# A helical minibinder against a Williamsia antitermination regulator

Partway along one helix of the target lies a glycine, whose lack of a side chain leaves a shallow hollow among larger neighbours. The target is a transcription antitermination regulator from Williamsia, possibly a single domain of it. The starting binder, 83 residues long, laid two helices over this site. All structures and binding outcomes described here were predicted by computation, and none was measured.

Target sequence: MGADNDSDFYARIAHLMGTPQQRHFDHSDEALADVVHSAVRHIPGVDYAGITVVSRRGHDVTTPAATHDHPRTLDALQQQHRQGPCFDAALEHQTFFVDDLTVDSRWPLFRRDALARTPVQAISSYQLFTTRDRVGALNLYADRRGALDQPARDLGFIFASHAAIVWTGLHRSEQFNNHLAGREVIGQATGMIMQREGFDAILATAYLRLIADNRNITLVDAAHTVLDGQYGRNR

Starting binder: MREEFRRELEEFSEEYEKEFREEYKEFRRLFDRFERRLRETYNEDSEEYRRIMRVLEELRGTLFKFFERFMEKFRRKVKEILR

In silico complex, binder last:
């Protein structure tokens, strides 16, 4: 009786909050897109803008927002060569200004290919955020050398600050949804333990915590273990 | 278990609202520092100053609306779950 009600309650929560697949950020997120398009509209001399996210371990580069294909091409080149102003700004906690890409020597492989494949000649990259797993940067691009002058740099910091706030809000919503999904899995595992062992909810919860502690894993992982073993054997 | 989950959700939502509100305050102070620096850096009669200040005020307003919309959506989701 109580276990069935709890499982139904958690299933309703999962439905209302969506599936884990639906909680992934995508590259068309309207809020981040609005920030990069607004940067192009308001900053004189900026022709394109994009947001770059780099993973700390694999150095995988993604482009969650961009005003044009050129930022995406430049991100792909920086991943390919593992070098570049956007790549380094994200990973090294710095801001990089490239006033003239045709003479800047810091990223020679990136520069060669960027100049061959895009019209971009100036780049400003601003660190946005760091997490344990990922780092992000706002990037401004211009087709004219020297176009990203001091007023453009000052506006770039303002837009980078705005982008960081938007990103934090999107991430906080994802963190909340992930917490709720974890509670659903725990409730399902607890309900299964109650049925299988005849435990009440308090004892079933304590048993699940004992499994987690003994295996030095999270409670959510322990719950998955219980559900996977039960489901796999019954099929 | 449902009552314990309800209490935990309410506690989580209150703490996340508090943390996001504090982050918003920090970003608002950053924009105030930008405004002060702009007044020290640019001639107030220049077109550069006027352009940057218009953008700063627009983004300040957009940030406020983003915060309000996010908090309203978040509260609405929590209320739906607890219904």
């Amino acid at each position: 009786m109580g276990a069935d009600n709890d499982s139904d309650f958690y299933a309703r929560i999962a439905h209302l909050m969506g599936t884990p697949q639906q909680r992934h950020f995508d590259h068309s997120d309207e809020a981040l897109a609005d920030v990069v398009h607004s940067a192009v509209r308001h900053i004189p001399g900026v022709d394109y803008a994009g947001i770059t996210v780099v993973s700390r371990r694999g150095h995988d580069v993604t482009t969650p927002a961009a005003t044009h294909d050129h930022p995406r091409t430049l991100d792909a080149l920086q991943q390919q060569h593992r070098q570049g102003p956007c790549f380094d700004a994200a990973l090294e906690h710095q801001t990089f200004f490239v006033d003239d890409l045709t003479v800047d020597s810091r990223w020679p492989l990136f520069r060669r290919d960027a100049l061959a494949r895009t019209p971009v000649q100036a780049i400003s990259s601003y660190q946005l955020f760091t997490t344990r797993d990922r780092v992000g940067a706002l990037n401004l691009y211009a087709d004219r050398r020297g176009a990203l002058d001091q007023p453009a740099r000052d506006l770039g910091f303002i837009f980078a600050s705005h982008a960081a706030i938007v990103w934090t809000g999107l991430h906080r919503s994802e963190q909340f949804n992930n917490h709720l999904a974890g509670r659903e899995v725990i409730g399902q595992a607890t309900g299964m333990i109650m049925q299988r062992e005849g435990f009440d909810a308090i004892l079933a919860t304590a048993y699940l915590r004992l499994i987690a502690d003994n295996r030095n894993i999270t409670l959510v992982d322990a719950a998955h273990t219980v559900l996977d073993g039960q489901y796999g054997r019954n099929r | 278990m449902r009552e314990e989950f309800r209490r935990e959700l309410e506690e989580f939502s209150e703490e996340y609202e508090k943390e996001f509100r504090e982050e918003y305050k920090e970003f608002r102070r950053l924009f105030d520092r930008f405004e002060r620096r702009l007044r020290e850096t640019y001639n107030e009669d220049s077109e550069e100053y006027r352009r940057i200040m218009r953008v700063l005020e627009e983004l300040r307003g957009t940030l406020f609306k983003f915060f309000e919309r996010f908090m309203e959506k978040f509260r609405r989701k929590v209320k739906e779950i607890l219904r």

Each candidate was made from the working design, the best obtained up to that point, and compared with it. Substitutions always refer to the binder.

## The face around target G169 and H179

The first candidate carried F70Y. Binder F70 lay over the glycine, target G169, and against S173. Computed binding was essentially unaltered, and the substitution was not kept. The tyrosine only grazed target L170, and its hydroxyl apparently found no useful partner.

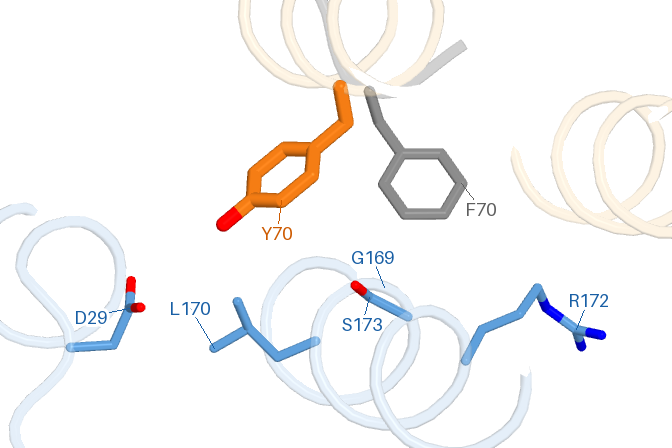
F70Y near target G169, L170 and S173, with the old side chain in gray, the new one in orange and target residues in blue. Throughout, dashed lines are the polar contacts of just the one model drawn; the text follows the consensus of the predictions, so the two can differ.

F12W enlarged a binder ring that rested on target H179. The predicted interaction was unaffected, so phenylalanine stayed. Tryptophan reached target F176 as well as H179, which suggested that there was room here but little reward for filling it.

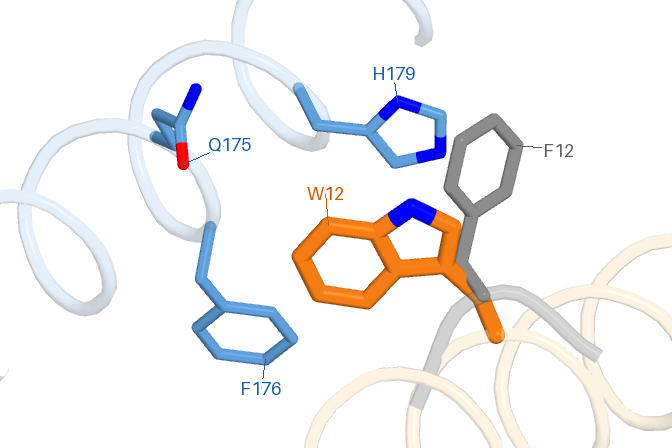
F12W beside target Q175, F176 and H179.

## Target H42, H162 and their surroundings

The next candidate combined Y42G and V55Y. Binder Y42, in the connecting loop, touched target P151 and hydrogen-bonded to D154, while V55 sat among target H42, L155 and F159. The variant was predicted to bind more loosely and was discarded. It could not be placed reliably on the target. Glycine may have cost the loop its anchor, or tyrosine may have crowded the pocket.

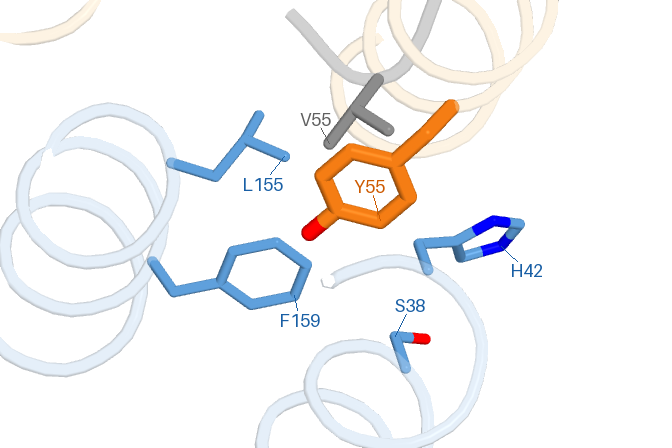
V55Y among target H42, L155 and F159.

L63S replaced a leucine that leaned on target I165. The candidate was modelled as likely tighter and became the working design. Serine formed a hydrogen bond to target H162. A small hydroxyl able to pair with the imidazole seemed to suit this spot better than a larger hydrocarbon.

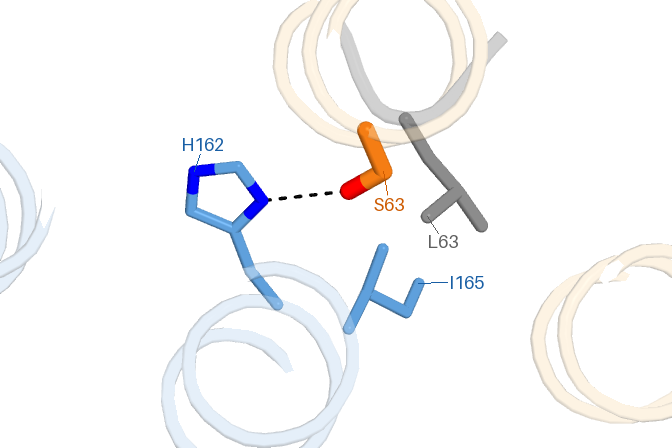
L63S beside target H162 and I165.

F34M was then paired with the reversal S63L. Binder F34 lay against target F157 and I158, and S63 held the bond to H162. The predicted affinity was lower, and both substitutions were dropped. Methionine kept the same partners, whereas leucine returned to target I165 and gave up the hydrogen bond. That reversal probably explained at least part of the loss, leaving the effect of methionine uncertain.

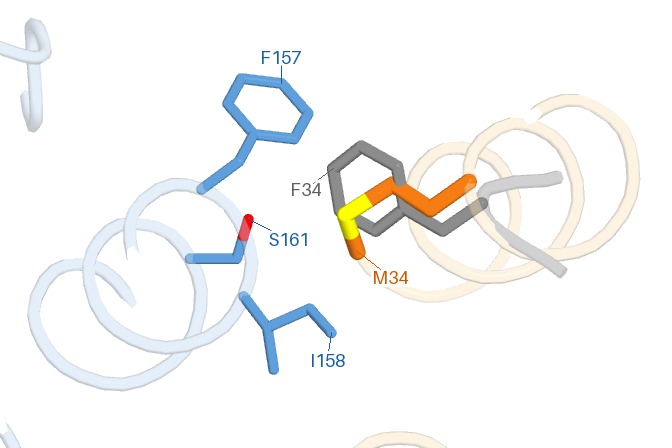
F34M with target F157, I158 and S161.

Another candidate joined S63H to F70V, replacing the serine bonded to target H162 and the ring that touched target F25, G169 and S173. In the prediction the pair seemed to hurt binding, and it was set aside. Histidine still bonded to H162 and also pressed against it and I165, while valine scarcely reached G169. Either added bulk at 63 or lost contact at 70 could have been responsible.

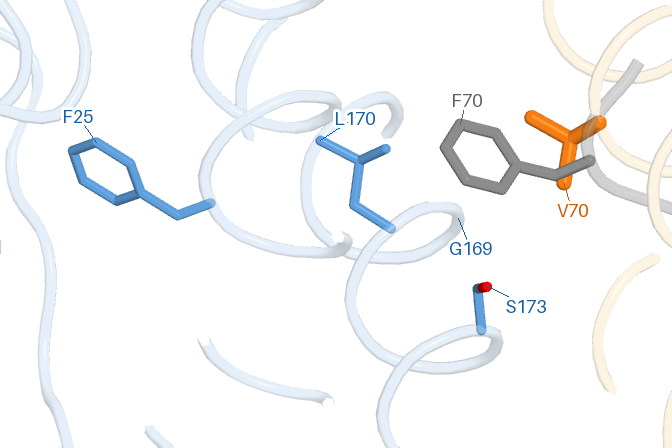
F70V near target F25, G169, L170 and S173.

E23D and E48K altered two binder glutamates. E23 touched target T168 and formed a salt bridge with R172, and E48 rested on P151. Weaker binding was computed, so neither was retained. Both new residues kept the old contacts, which therefore offered no explanation, although the charge reversal at 48 was the more drastic chemical change.

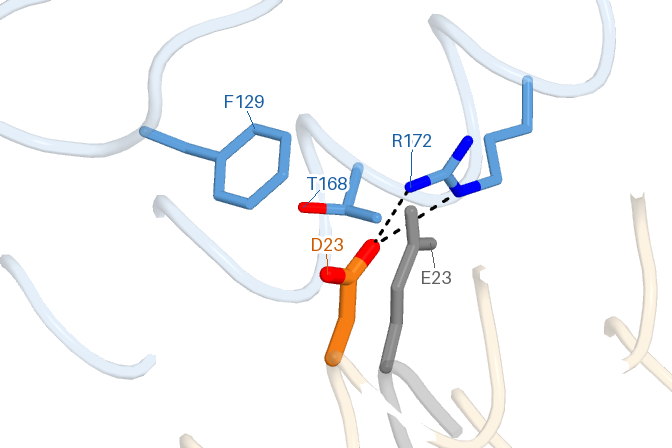
E23D beside target T168 and R172.

F34I and V55I placed isoleucine at two hydrophobic positions, the first facing target F157 and I158, the second target H42, L155 and F159. The modelled interaction benefited, and both passed into the working design. Each isoleucine kept its predecessor's partners, though binder I81 lost touch with target I13. An extra carbon may have filled the pocket at 55 more snugly, but the gain could not be assigned to either substitution alone.

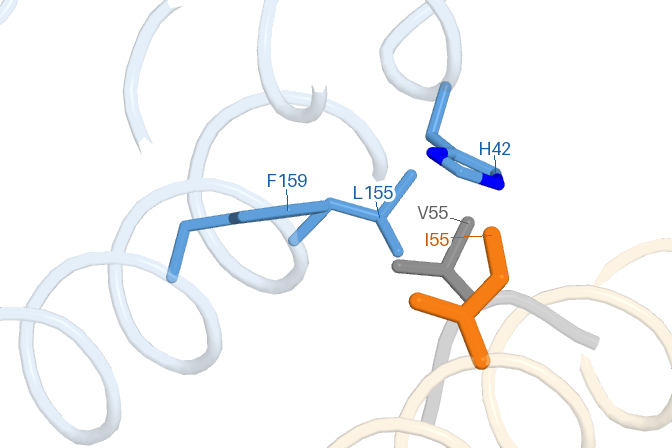
V55I among target H42, L155 and F159.

## The two ends of the site

Near the binder's amino terminus, F5W was evaluated with F12L. F5 touched target R183, and F12 touched F176 and H179. The candidate was predicted to bind about as tightly as the working design and was not adopted. Tryptophan lay against target F9 and hydrogen-bonded to Y10, while leucine kept both partners. Small gains and losses elsewhere may have cancelled, but a ring at 12 appeared dispensable.

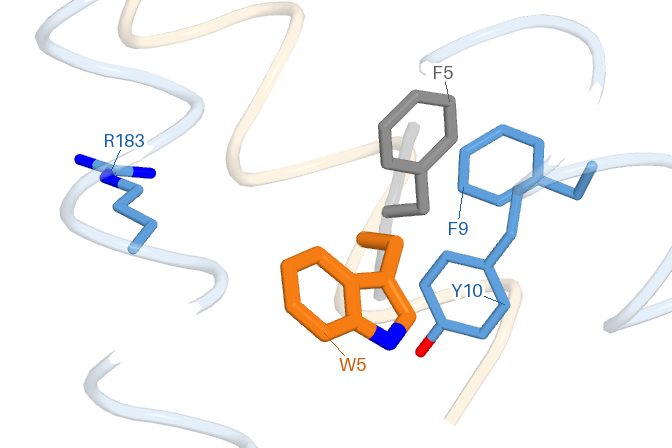
F5W with target F9, Y10 and R183, the old binder laid onto the new pose.

At the opposite end, I55F put a ring where isoleucine met target H42, L155 and F159. The variant was modelled as likely far looser and was rejected. No dependable bound arrangement emerged. Since the tyrosine variant had also lacked one, this pocket probably accommodated a branched aliphatic side chain but not an aromatic ring.

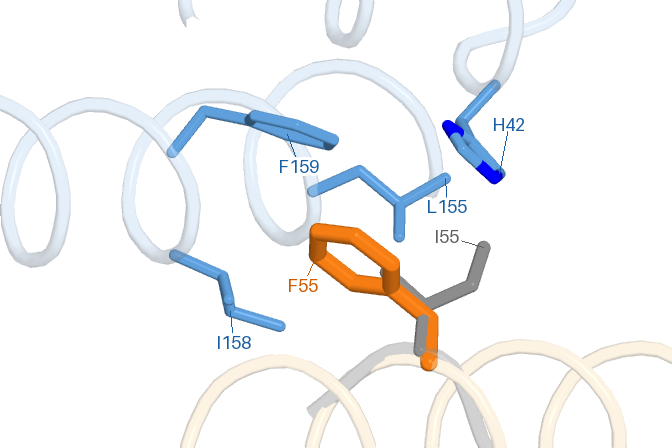
I55F laid onto the earlier design's pose, with target H42, L155, I158 and F159.

E48Y and I52V changed two nearby binder residues. Both touched target P151, and I52 also reached L155. Predicted affinity fell sharply, and the working design stood. Tyrosine remained on P151, but valine retained only L155. Shortening residue 52 may have opened a gap, although so small a change in contacts hardly explained so large a loss, and this candidate also removed the glutamate at 48.

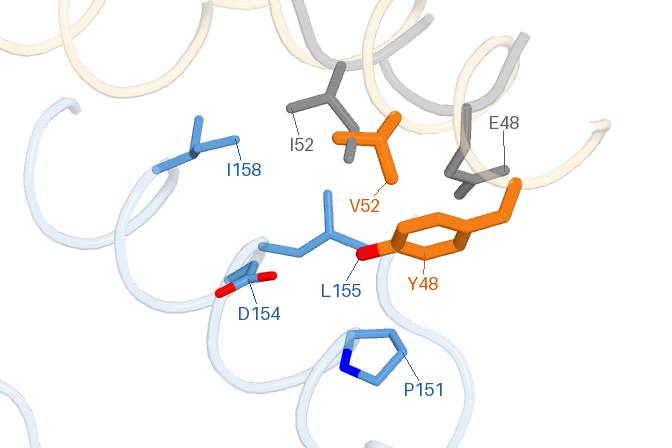
I52V and E48Y near target P151, D154, L155 and I158.

## The helix from target S161 to R183

F12I and F31M exchanged two binder rings for nonaromatic side chains. F12 lay on target F176 and H179, and F31 on S161 and I165. The computation indicated that the pair helped binding, and both were carried forward. Isoleucine kept its two partners, while methionine only brushed target I158 and S161. Binder F20 gained contact with target I165, and binder F27 with S161. Less bulk may have let these neighbours settle, though the separate contributions remained unknown.

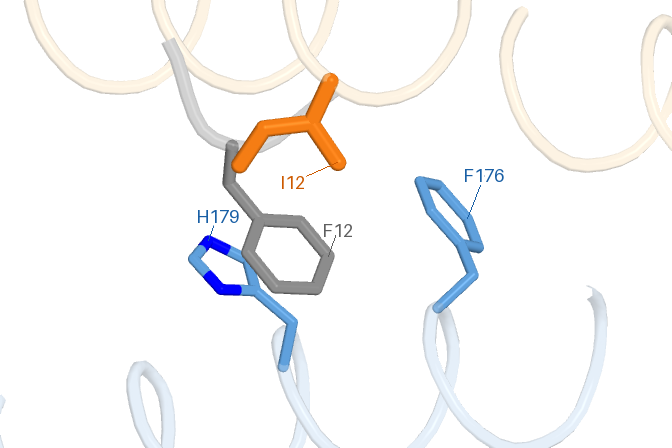
F12I beside target F176 and H179.

F5K came with F66V. Binder F5 now nestled among target F9, I13, L180 and R183, and F66 touched V166. Much weaker binding was computed, and the candidate was abandoned. Lysine formed a salt bridge with target D6 and kept F9 but lost the other partners; valine stayed on V166. Binder E58 and K77 also lost hydrogen bonds to the target. The new charge pair evidently did not compensate, perhaps because two large hydrophobic side chains had gone at once.

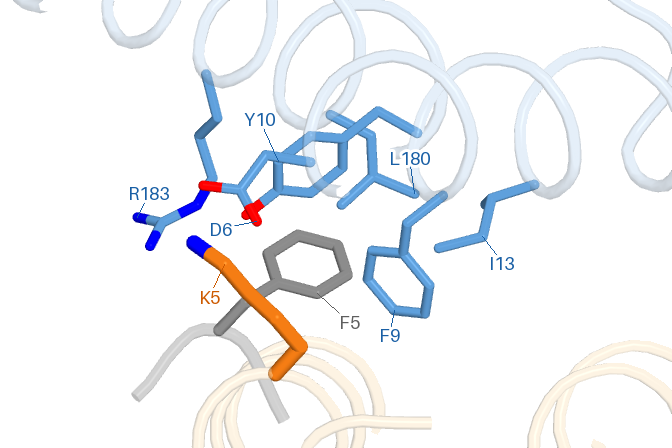
F5K with target D6, F9, I13, L180 and R183.

The following candidate held F20W and L59K. Binder F20 covered target I165, T168 and G169, while L59 sat among I158, F159 and H162. The predicted interaction suffered, and neither substitution was kept. Both new residues had the same partners, but binder E58 lost its hydrogen bond to target H42. Placing a charge in largely hydrophobic surroundings was a plausible cost, though crowding by tryptophan could not be excluded.

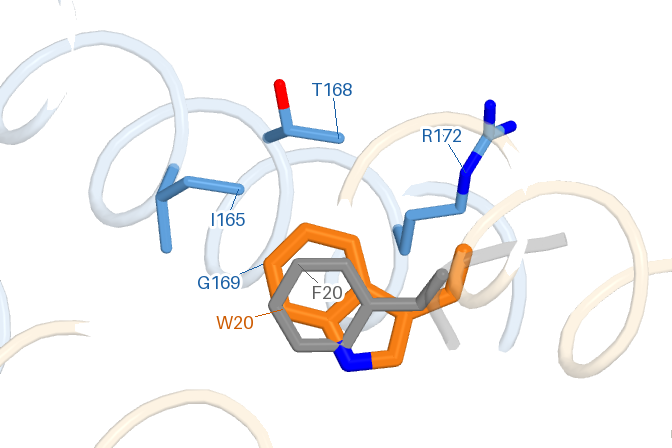
F20W over target I165, T168, G169 and R172.

F70V was next evaluated alone, replacing the ring on target G169 and S173. The resulting binder was predicted to be tighter and became the working design. Valine touched only G169, and the binder shifted on the target: binder I12 gained target L180, F66 gained L170 and F74 gained R172, while a few other contacts lapsed. The smaller residue probably allowed the helices to reseat. This cast suspicion on S63H in the earlier pairing, although the rest of the binder had since changed.

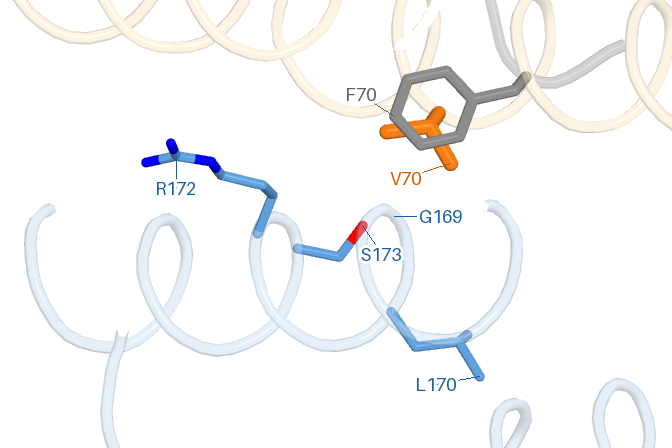
F70V near target G169, L170, R172 and S173.

## The charged margins

E26R was combined with L38K. Binder E26 had no stable contact with the target, and L38 lay against target D154. The candidate was modelled as likely looser and was passed over. Lysine made a salt bridge with D154, and arginine just reached target L16. However, binder I52 left target P151, and binder S63 lost its bond to H162. These losses may have outweighed the new salt bridge.

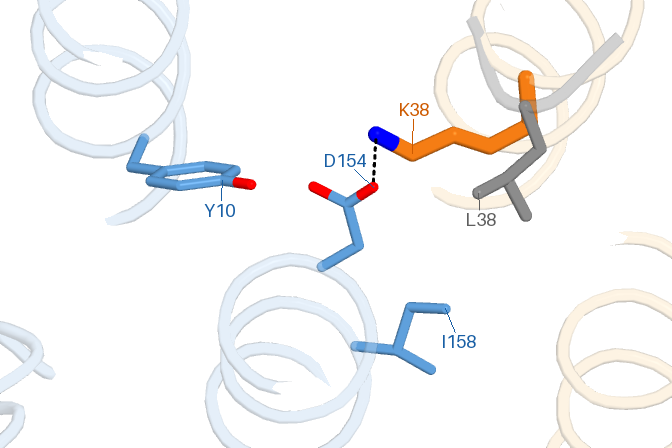
L38K with target Y10, D154 and I158.

E23D was tried with L30V. Binder E23 touched target T168 and paired with R172, while L30 touched target F9. Predicted affinity was about the same, and the working design was retained. Aspartate preserved both contacts, and valine made only glancing contact with target S161. Either acid thus seemed adequate at 23, pointing tentatively to E48K as the cause of the earlier loss.

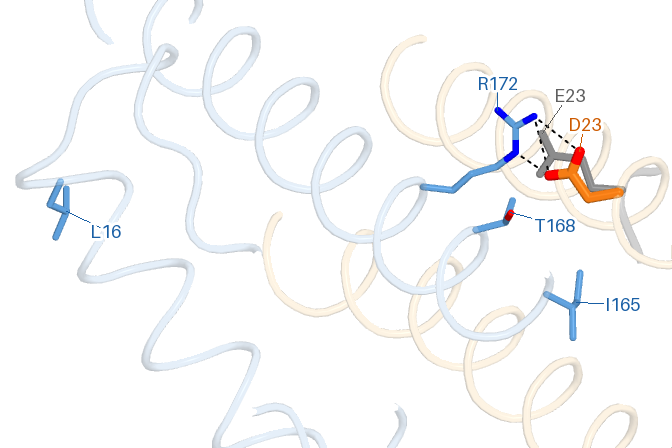
E23D near target I165, T168 and R172.

## What the site favors

The best design carried F12I, F31M, F34I, V55I, L63S and F70V. It was predicted to bind far better than the starting design, with a confidently modelled interface.

Final binder: MREEFRRELEEISEEYEKEFREEYKEFRRLMDRIERRLRETYNEDSEEYRRIMRILEELRGTSFKFFERVMEKFRRKVKEILR

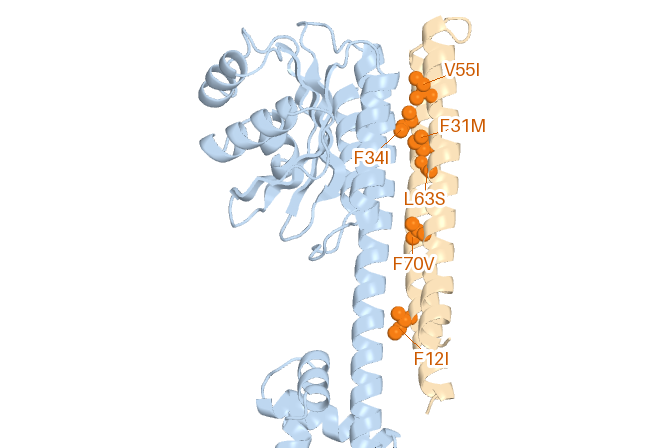
The final complex, with the target in pale blue, the binder in pale orange and side chains that differ from the start as orange spheres.

The predictions favored medium-sized aliphatic residues over much of this surface. Binder I34, I52, I55, L56 and L59 covered the patch formed by target L155, F157, I158 and F159, while I12 met target F176 and H179. Valine was preferred to phenylalanine at binder position 70, over target G169. Rings remained at binder positions 5, 16, 20, 27, 66 and 74, although not all were tested and none was changed alone.

Among polar contacts, the clearest preference was for serine at binder position 63, bonded to target H162. The final model also placed binder acids at 19 and 23 against target R172 and at 8 against R183, with binder Y42 bonded to target D154.

The predictions argued most directly against an aromatic ring at binder position 55. Evidence from paired substitutions also discouraged lysine in place of the hydrophobic residues at 5, 38 and 59, even where it made a salt bridge, as well as shortening I52 or F66 and replacing E48.